Interviewer: The starting design is a nanobody against a bacterial nucleoside 2-deoxyribosyltransferase.

The nanobody sequence is: QVQLVESGGRLVQTGGSLRLSCAASGDISRIVAMGWFRQAPGKEREFVAAIDLKGGSTYYADSVAGRFTISRDNAKNTVALQMNSLKPEDTAIYYCAANVRISSSRYKTYWGQGTQVTVSS

The target sequence is: MSVVNETGTKKLFLAGPFKSLVDAKTGCMQENEQRKLVQLISFFEARNYDVHNAHKREGWGKDFMTPDQCTAIDFEEIRACDQFVAFPGCPASPGTHIEIGWASAFGKPIVLLLEEGKEYAFLIRGLGQVANVTYIYYREEQDYLSELERMFAIP

The two are predicted to dock like this:
């Protein structure tokens, strides 16, 4: 019946391209990237996930955090999560690729959201050989939302 | 609640030096980083320098690297910004910021009121 007992909620780490006030010249996040993340956060929260996302944590560019903070927090949150979901990014997000590597090494179930027809790194394309990866290819947002709905039922 | 009070802003000549100070008070035990931002008229607030309070690592915007130094007085929860070789382009309101952990997964930035730095040619 219930996958999670009454004392806990499943934890999800949602990763994607990110620019912080400290690391970026402008500190601005692209509107399209923010919208996709906000949509997925809402999607998983409706399914009783406690969603951790670095962009939301940093106020969508309004708050600052240092590289030391971000690294330590993301490492620990990924180590503790029950589900990892990521846009690796096109162009590639170097920070997200490091996080995918951590999730893989920790043996987490990974969902990768990839744009159809775009080129991705060899180690992203081959990750499923050594990690628990589900690849979702999309042209439009409804493509991955439909697949995610099938995979993650509303409780 | 964290309160930040900046001091030290004033008018200086090009090539001069200035030291800004920021004192934190209130619920300071949860501050994890402090830093300086600046806002020139008609521009967006931009990052200047930050210090991670756990490990002491410092970070600088490219435009100030080598000229500005951020430091911390651990005894007083005070951070300072030493600004050398000042240029007219450094003219701005300088804001102190503190990043505070408010829960296991949530952080919030508190801002000071700002201190005006004016660099004349």
């Amino acid at each position: 019946m219930s996958v999670v007992n009454e004392t806990g909620t499943k934890k999800l780490f949602l990763a994607g391209p990110f620019k912080s006030l400290v690391d970026a010249k402008t500190g601005c996040m692209q509107e399209n990237e923010q919208r996709k993340l906000v949509q997925l956060i809402s999607f998983f929260e409706a399914r009783n996930y406690d969603v951790h996302n670095a962009h939301k944590r940093e106020g969508w560019g309004k708050d600052f955090m240092t590289p030391d903070q971000c690294t330590a927090i993301d490492f620990e949150e990924i180590r503790a999560c029950d589900q990892f979901v990521a846009f690796p990014g096109c162009p590639a997000s170097p920070g997200t690729h490091i996080e995918i590597g951590w999730a893989s090494a920790f043996g987490k179930p990974i969902v990768l959201l990839l744009e159809e027809g775009k080129e991705y790194a060899f180690l992203i394309r081959g990750l499923g050989q050594v990690a628990n990866v589900t690849y979702i290819y999309y042209r439009e947002e409804q493509d991955y939302l439909s697949e995610l709905e099938r995979m993650f039922a509303i409780p | 609640q964290v309160q930040l009070v900046e001091s030290g802003g004033r008018l200086v000549q090009t090539g001069g030096s200035l030291r800004l100070s920021c004192a934190a008070s209130g619920d300071i035990s949860r501050i994890v980083a402090m830093g300086w931002f600046r806002q020139a008229p008609g521009k967006e607030r931009e990052f200047v320098a930050a210090i991670d309070l756990k490990g002491g690592s410092t970070y600088y915007a490219d435009s100030v690297a080598g000229r500005f130094t951020i430091s911390r007085d651990n005894a007083k929860n005070t951070v300072a910004l030493q600004m050398n070789s000042l240029k007219p382009e450094d003219t701005a309101i300088y804001y102190c910021a503190a990043n505070v952990r408010i829960s296991s997964s949530r952080y919030k930035t508190y801002w000071g009121q700002g201190t005006q730095v004016t660099v004349s040619s």

How does the nanobody sit?

Designer: Every structure here, like every gain, loss or lack of change, is a computed estimate rather than a measurement. Numbering runs sequentially along each chain, without an antibody scheme.

The binder grips a target loop and the adjoining helix. Its A33, F37, A97, N99 and T109 surround target F64, while D52, S57 and Y59 in CDR2 meet target T66, P67 and D68. In CDR3, Y107 rests against target R57, M65 and I73. Framework residues F37 and F47 touch target L21 and V22, respectively.

Interviewer: What do the binder mutations D52N+G55T do?

Designer: The mutant scores far above the start. Binder D52 holds a negative charge near target D68. Asparagine removes that charge and hydrogen-bonds to D68 while keeping the bond to target T66. Binder T55 also bonds to D68, where glycine has no lasting contact, and binder Y59 gains a bond to its backbone. Trading repulsion for hydrogen bonds probably explains the gain, though the mutations' shares cannot be separated. This becomes the incumbent, the design on which mutants are built and against which they are judged.

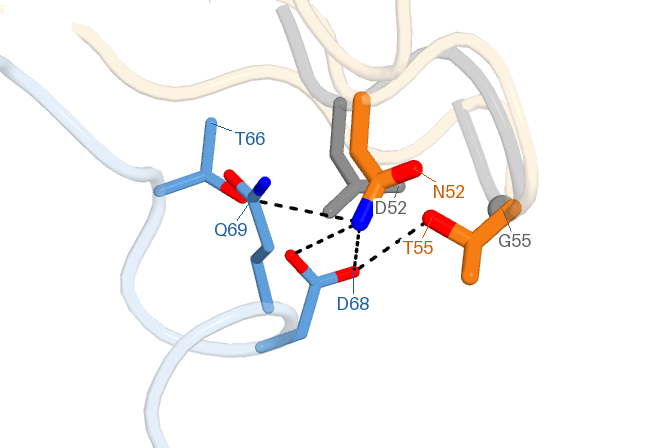
D52N+G55T near target T66, D68 and Q69, with old side chains gray, new ones orange and target residues blue. Here and below, any dashes link polar atoms that lie close in one sampled model; the description keeps to bonds found in a majority of the models.

Interviewer: What about A97Y+N99F+S104E, in CDR3?

Designer: It is predicted to bind far more weakly. In the incumbent, A97 and N99 lie against target F64, N99 bonds to that residue's backbone and to target Q69, and S104 grazes target E77. The mutant has no reliable placement, so I can only infer that the rings crowd F64 and that phenylalanine forfeits the hydrogen bonds.

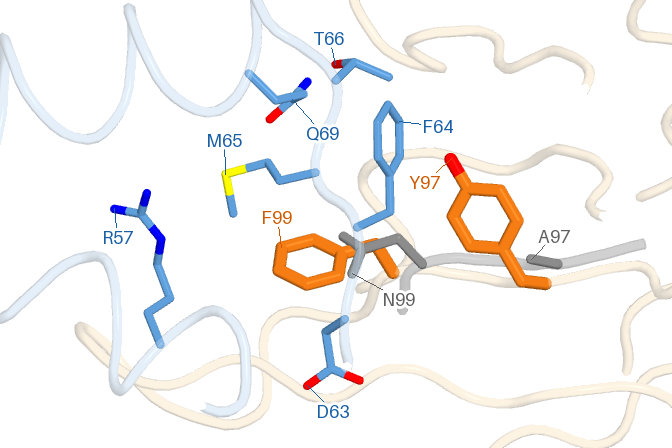
N99F and A97Y around target D63, F64, M65 and Q69.

Interviewer: And I51L+T109Q?

Designer: That is far inferior by the score. Binder I51 only brushes target T66, but T109 hydrogen-bonds to target D63 and the F64 backbone. Glutamine may be too long for that close fit, although the new geometry is uncertain.

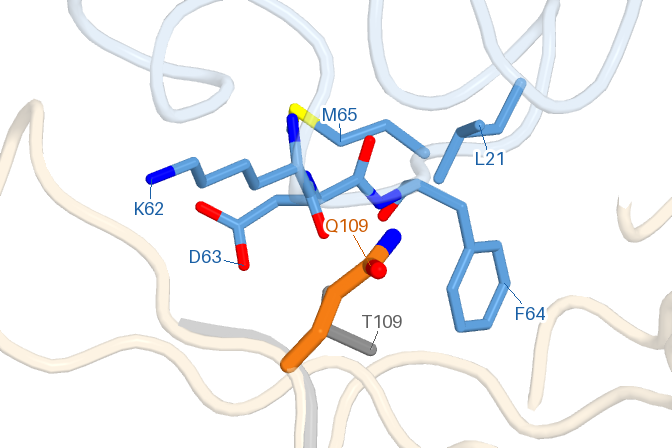
T109Q overlaid on the earlier design's pose, beside target K62, D63 and F64.

Interviewer: How does G35L+T55H fare?

Designer: It scores far below the incumbent, with no dependable pose. Binder G35 lies just within reach of target F64, so leucine may find no room. Histidine at binder position 55 may be unable to reproduce threonine's bond to target D68.

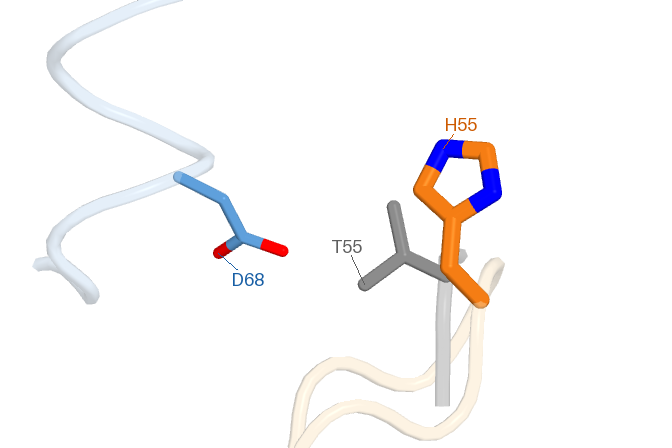
T55H overlaid on the earlier design's pose, beside target D68.

Interviewer: What happens with N52R+T109V?

Designer: The pair is predicted to be strongly deleterious. Arginine might seem a natural partner for target D68, but it is much longer than binder N52, which fits against target T66 and D68. Valine keeps the shape of binder T109 without its hydroxyl beside target D63. Either could matter, as the new contacts are unresolved.

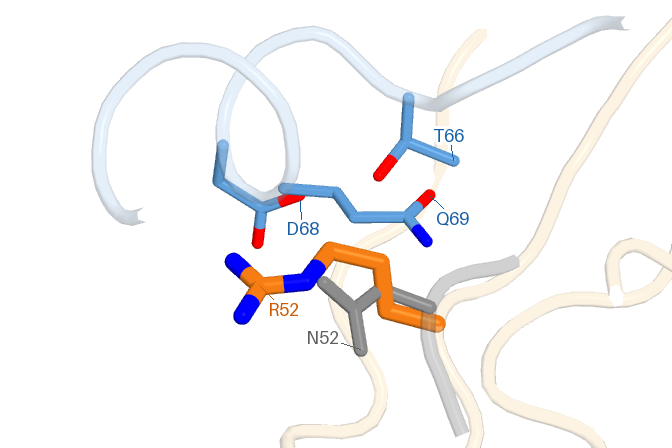
N52R overlaid on the earlier design's pose, near target T66, D68 and Q69.

Interviewer: And with S105Y+T109S?

Designer: This is predicted to be neutral, so the incumbent stays. Binder S105 skims target H52 and R57, whereas tyrosine bonds to target K11 and leans on E77. Binder S109 gives up a bond to target D63, but keeps the one from its own backbone, the bond to the target's F64 backbone, and the packing. The effects may be small or may cancel.

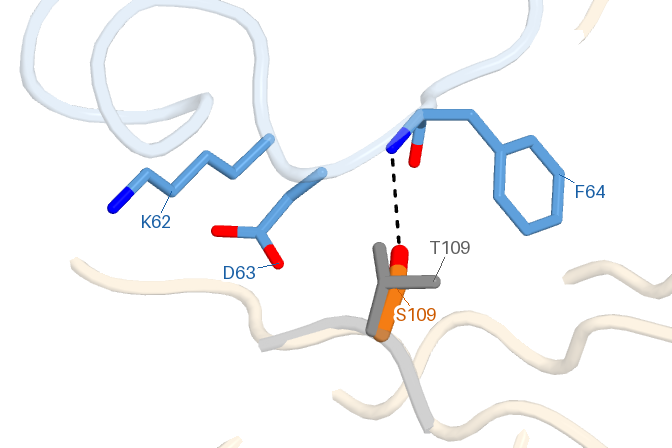
T109S beside target K62, D63 and F64.

Interviewer: What does T55P+S105D do?

Designer: The mutant is predicted to bind much more weakly. Proline loses the hydrogen bond from binder position 55 to target D68, and binder D105 brings a negative charge near target D50. Both the lost bond and the repulsion are plausible costs.

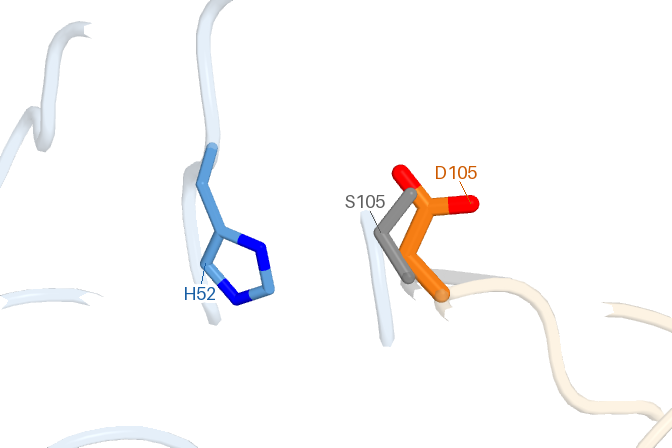
S105D beside target H52.

Interviewer: How about S57P+Y59L+T109M?

Designer: By the score it is far inferior, and its placement is unreliable. Binder S57 and Y59 both hydrogen-bond to target D68, and T109 to target D63. Each replacement removes a hydroxyl, which probably undermines both polar patches at once.

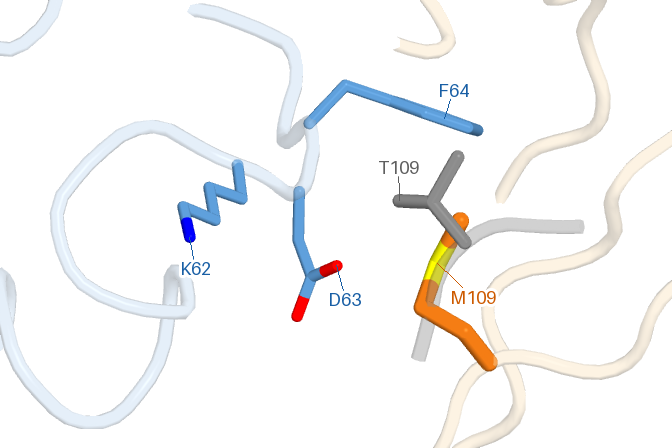
T109M beside target K62, D63 and F64.

Interviewer: And A33D+N99R?

Designer: It scores far below the incumbent. Binder A33 and N99 both nestle against target F64. There is no trustworthy structure for the mutant, but burying charges beside a hydrophobic ring is likely to be costly, and arginine may miss asparagine's hydrogen bonds.

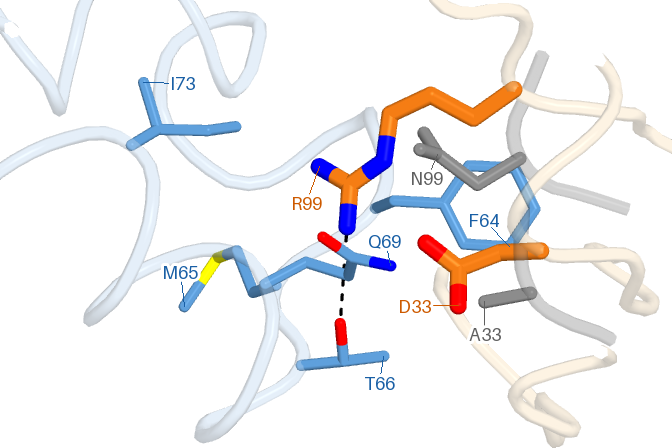
N99R and A33D around target F64, M65, T66 and Q69.

Interviewer: Where does N52Q+Y59F+N99V land?

Designer: It scores far below as well, although the changes look modest. Glutamine lengthens the amide that meets target T66 and D68, phenylalanine drops a hydroxyl beside D68, and valine has no side-chain group to bond with target F64 or Q69. With no settled pose, I can only suggest that these bonds need precise geometry.

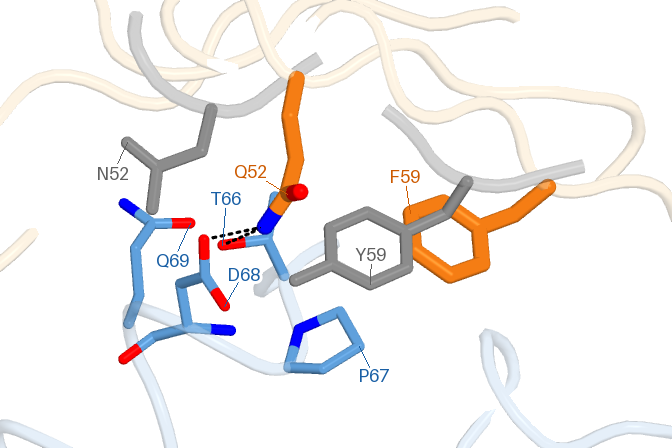
N52Q and Y59F near target T66, P67, D68 and Q69.

Interviewer: What about G35Y+N52Q?

Designer: Much weaker binding is predicted. Tyrosine puts a large ring where binder G35 has no side chain, close to target F64, and glutamine may again overshoot target T66 and D68. The complex is too uncertain to tell which matters more.

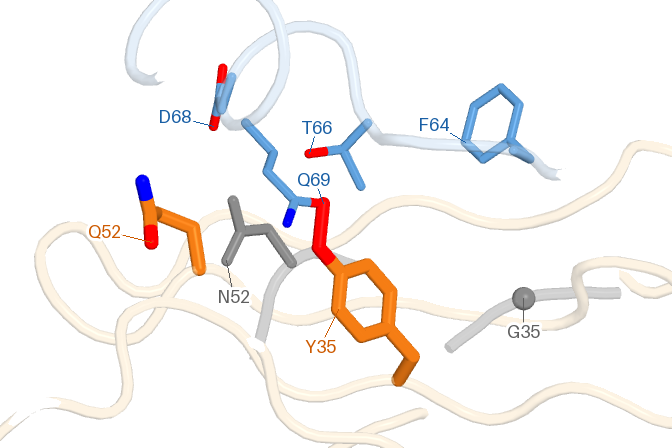
N52Q and G35Y near target F64, T66, D68 and Q69.

Interviewer: And Y59L+T109S?

Designer: It is inferior by the score. Binder Y59 lies along target T66, P67 and D68, bonding to the aspartate's side chain and backbone, while leucine keeps only the P67 contact. Binder S109 here loses a bond to target D63 and its packing against F64. Contacts gained by binder V32 with target Q69, and by binder W111 with target L21, do not make up the difference. Since T109S also occurs in a neutral mutant, Y59L is the likelier cause.

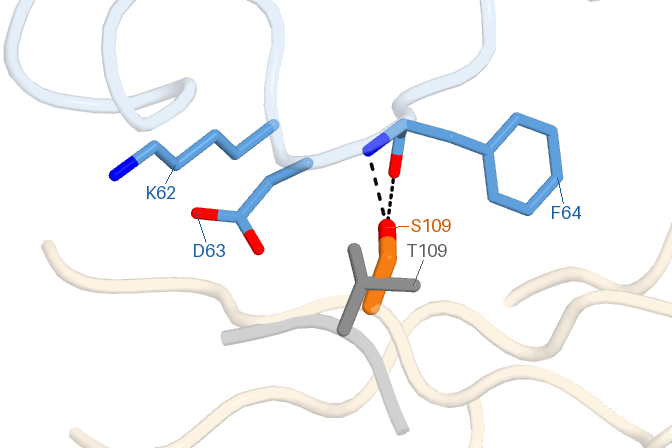
T109S with target K62, D63 and F64.

Interviewer: How does I51H+Y59H compare?

Designer: It is predicted to be deleterious. Binder position 51 loses its faint contact with target T66. H59 still covers target T66 and P67 but no longer engages D68, which suggests that a ring alone cannot replace tyrosine, though I51H may contribute.

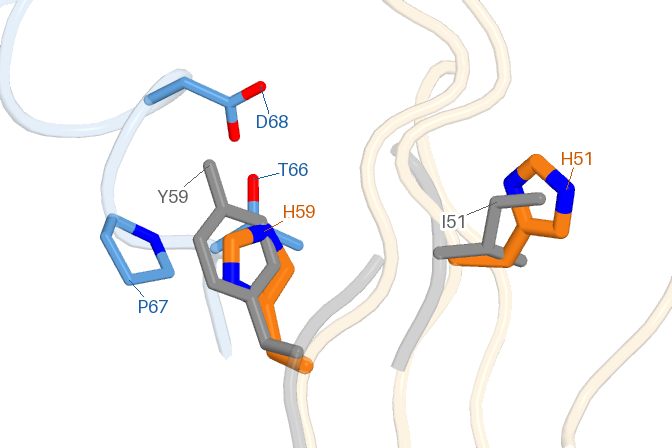
Y59H and I51H near target T66, P67 and D68.

Interviewer: What comes of V32Q+A97Y+T109K?

Designer: The mutant scores far below the incumbent and cannot be placed with confidence. In the incumbent, V32 only grazes target Q69, while A97 and T109 flank target F64. Tyrosine may overfill that space. Lysine could in principle pair with target D63, but probably cannot copy threonine's short-range bonds.

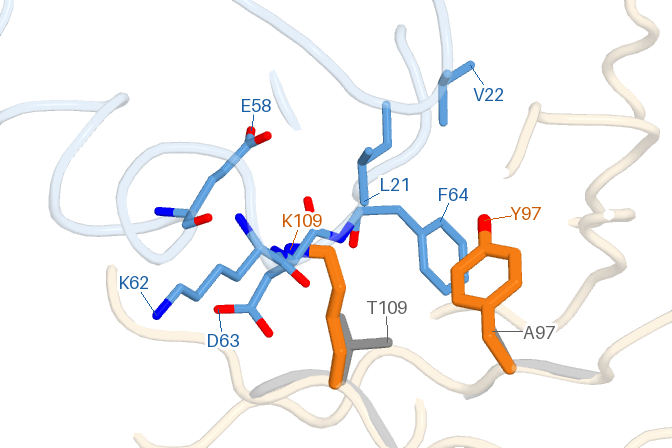
T109K and A97Y overlaid on the earlier design's pose, near target L21, V22, D63 and F64.

Interviewer: And A50H+A98D+N99K?

Designer: These are predicted to be strongly deleterious together. Binder A50 and A98 sit at the fringe of target F64, with A50 also near T66. Larger polar groups may disturb that pocket, and lysine replaces the amide that bonds to target F64 and Q69. No reliable pose is available to confirm this.

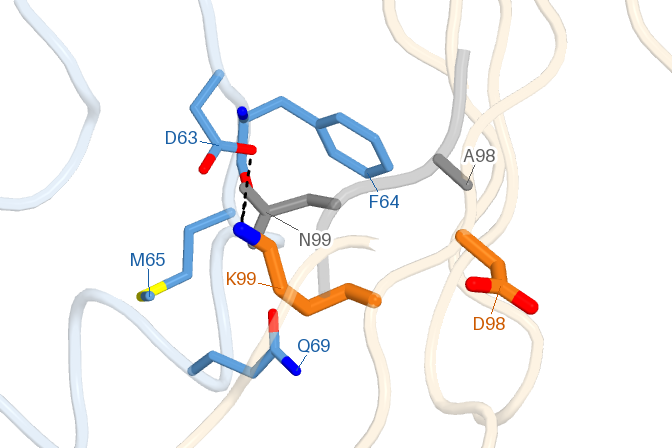
N99K and A98D around target D63, F64, M65 and Q69.

Interviewer: What about A33Y+N99W+Y107K?

Designer: It is predicted to bind far more weakly, and its arrangement is unclear. Bulky rings replace binder A33 and N99 beside target F64, possibly crowding it out. Lysine also lacks the broad face that binder Y107 presents to target R57, M65 and I73, and might repel the arginine.

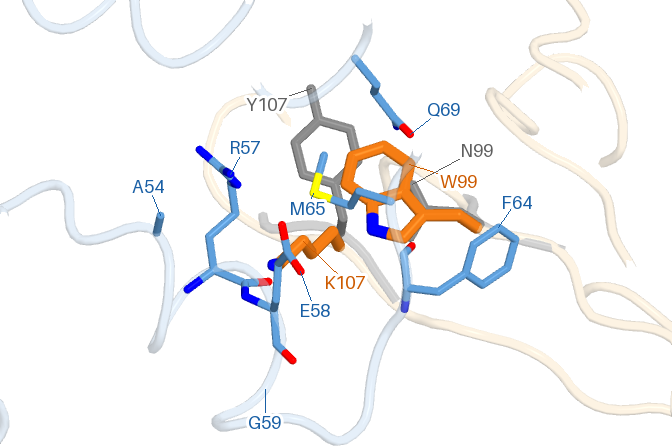
Y107K and N99W overlaid on the earlier design's pose, near target R57, F64, M65 and Q69.

Interviewer: How does S103T+T109S fare?

Designer: It scores above the incumbent and replaces it, so both mutations join D52N+G55T. Binder position 103 has no persistent target contact as either serine or threonine. S109 loses a bond to target D63 while keeping the backbone-mediated bonds and the packing with D63 and F64. The contacts do not explain the gain, and neither mutation can be credited alone.

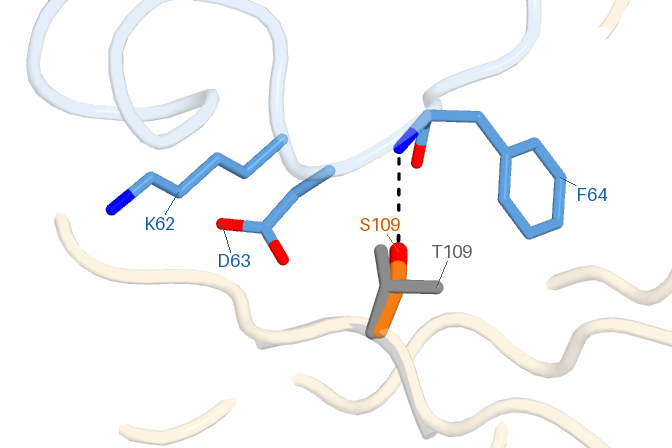
T109S next to target K62, D63 and F64.

Interviewer: And I28T+V32G+S105T?

Designer: This mutant is predicted to bind more tightly and becomes the incumbent. Where binder S105 only skims the surface, threonine's extra methyl appears to help it settle against target H52, I73 and E77. In CDR1, position 28 still has no steady contact and position 32 still grazes target Q69. Binder Y107 trades target R57 for Q69, and binder A33 stops packing against target F64. The packing at 105 is the most visible explanation, but the CDR1 mutations may share in it.

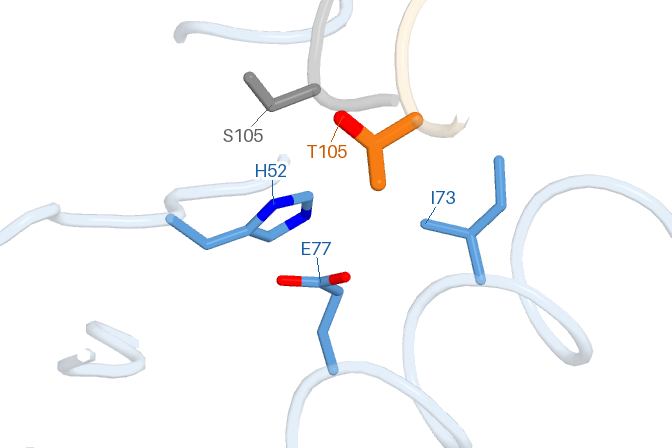
S105T among target H52, I73 and E77.

Interviewer: Which design is best overall?

Designer: The one carrying I28T+V32G+D52N+G55T+S103T+S105T+T109S. It scores far above the start, and its interface is predicted with confidence.

Its sequence is: QVQLVESGGRLVQTGGSLRLSCAASGDTSRIGAMGWFRQAPGKEREFVAAINLKTGSTYYADSVAGRFTISRDNAKNTVALQMNSLKPEDTAIYYCAANVRITSTRYKSYWGQGTQVTVSS

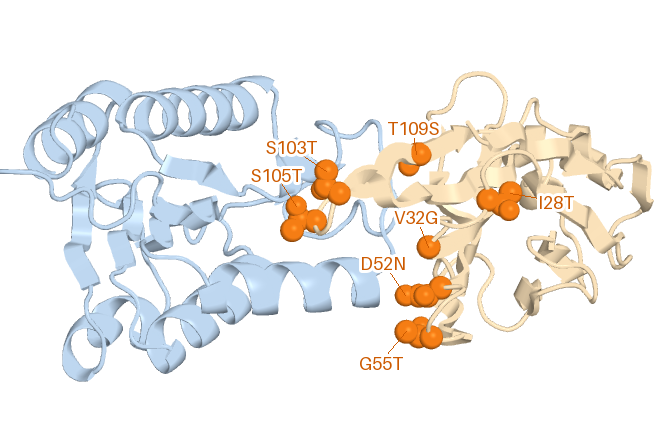
The whole final complex, with the target pale blue, the binder pale orange and side chains that differ from the start as orange spheres.

Interviewer: What does this target want from a binder?

Designer: The predictions favor neutral hydrogen-bond donors around target D68, supplied by binder N52, T55, S57 and Y59, with the tyrosine also covering target T66 and P67. Around target F64 they favor a snug pocket: aromatic F37, small A97, and N99, whose amide bonds to the target's F64 backbone and Q69. Binder position 109 suits a short hydroxyl side chain, serine or threonine, beside target D63.

At the edges, the favored design has T105 and Y107 against the target helix around I73, framework F37, F47 and W111 over target L21 and V22, and a salt bridge from binder D62 to target K25.

The predictions disfavor acidic residues near target D68 or D50, bulk or charge around target F64, longer side chains at binder positions 52 and 109, and loss of the CDR2 hydroxyls. Because every mutant combines mutations, these preferences are inferred from patterns across them.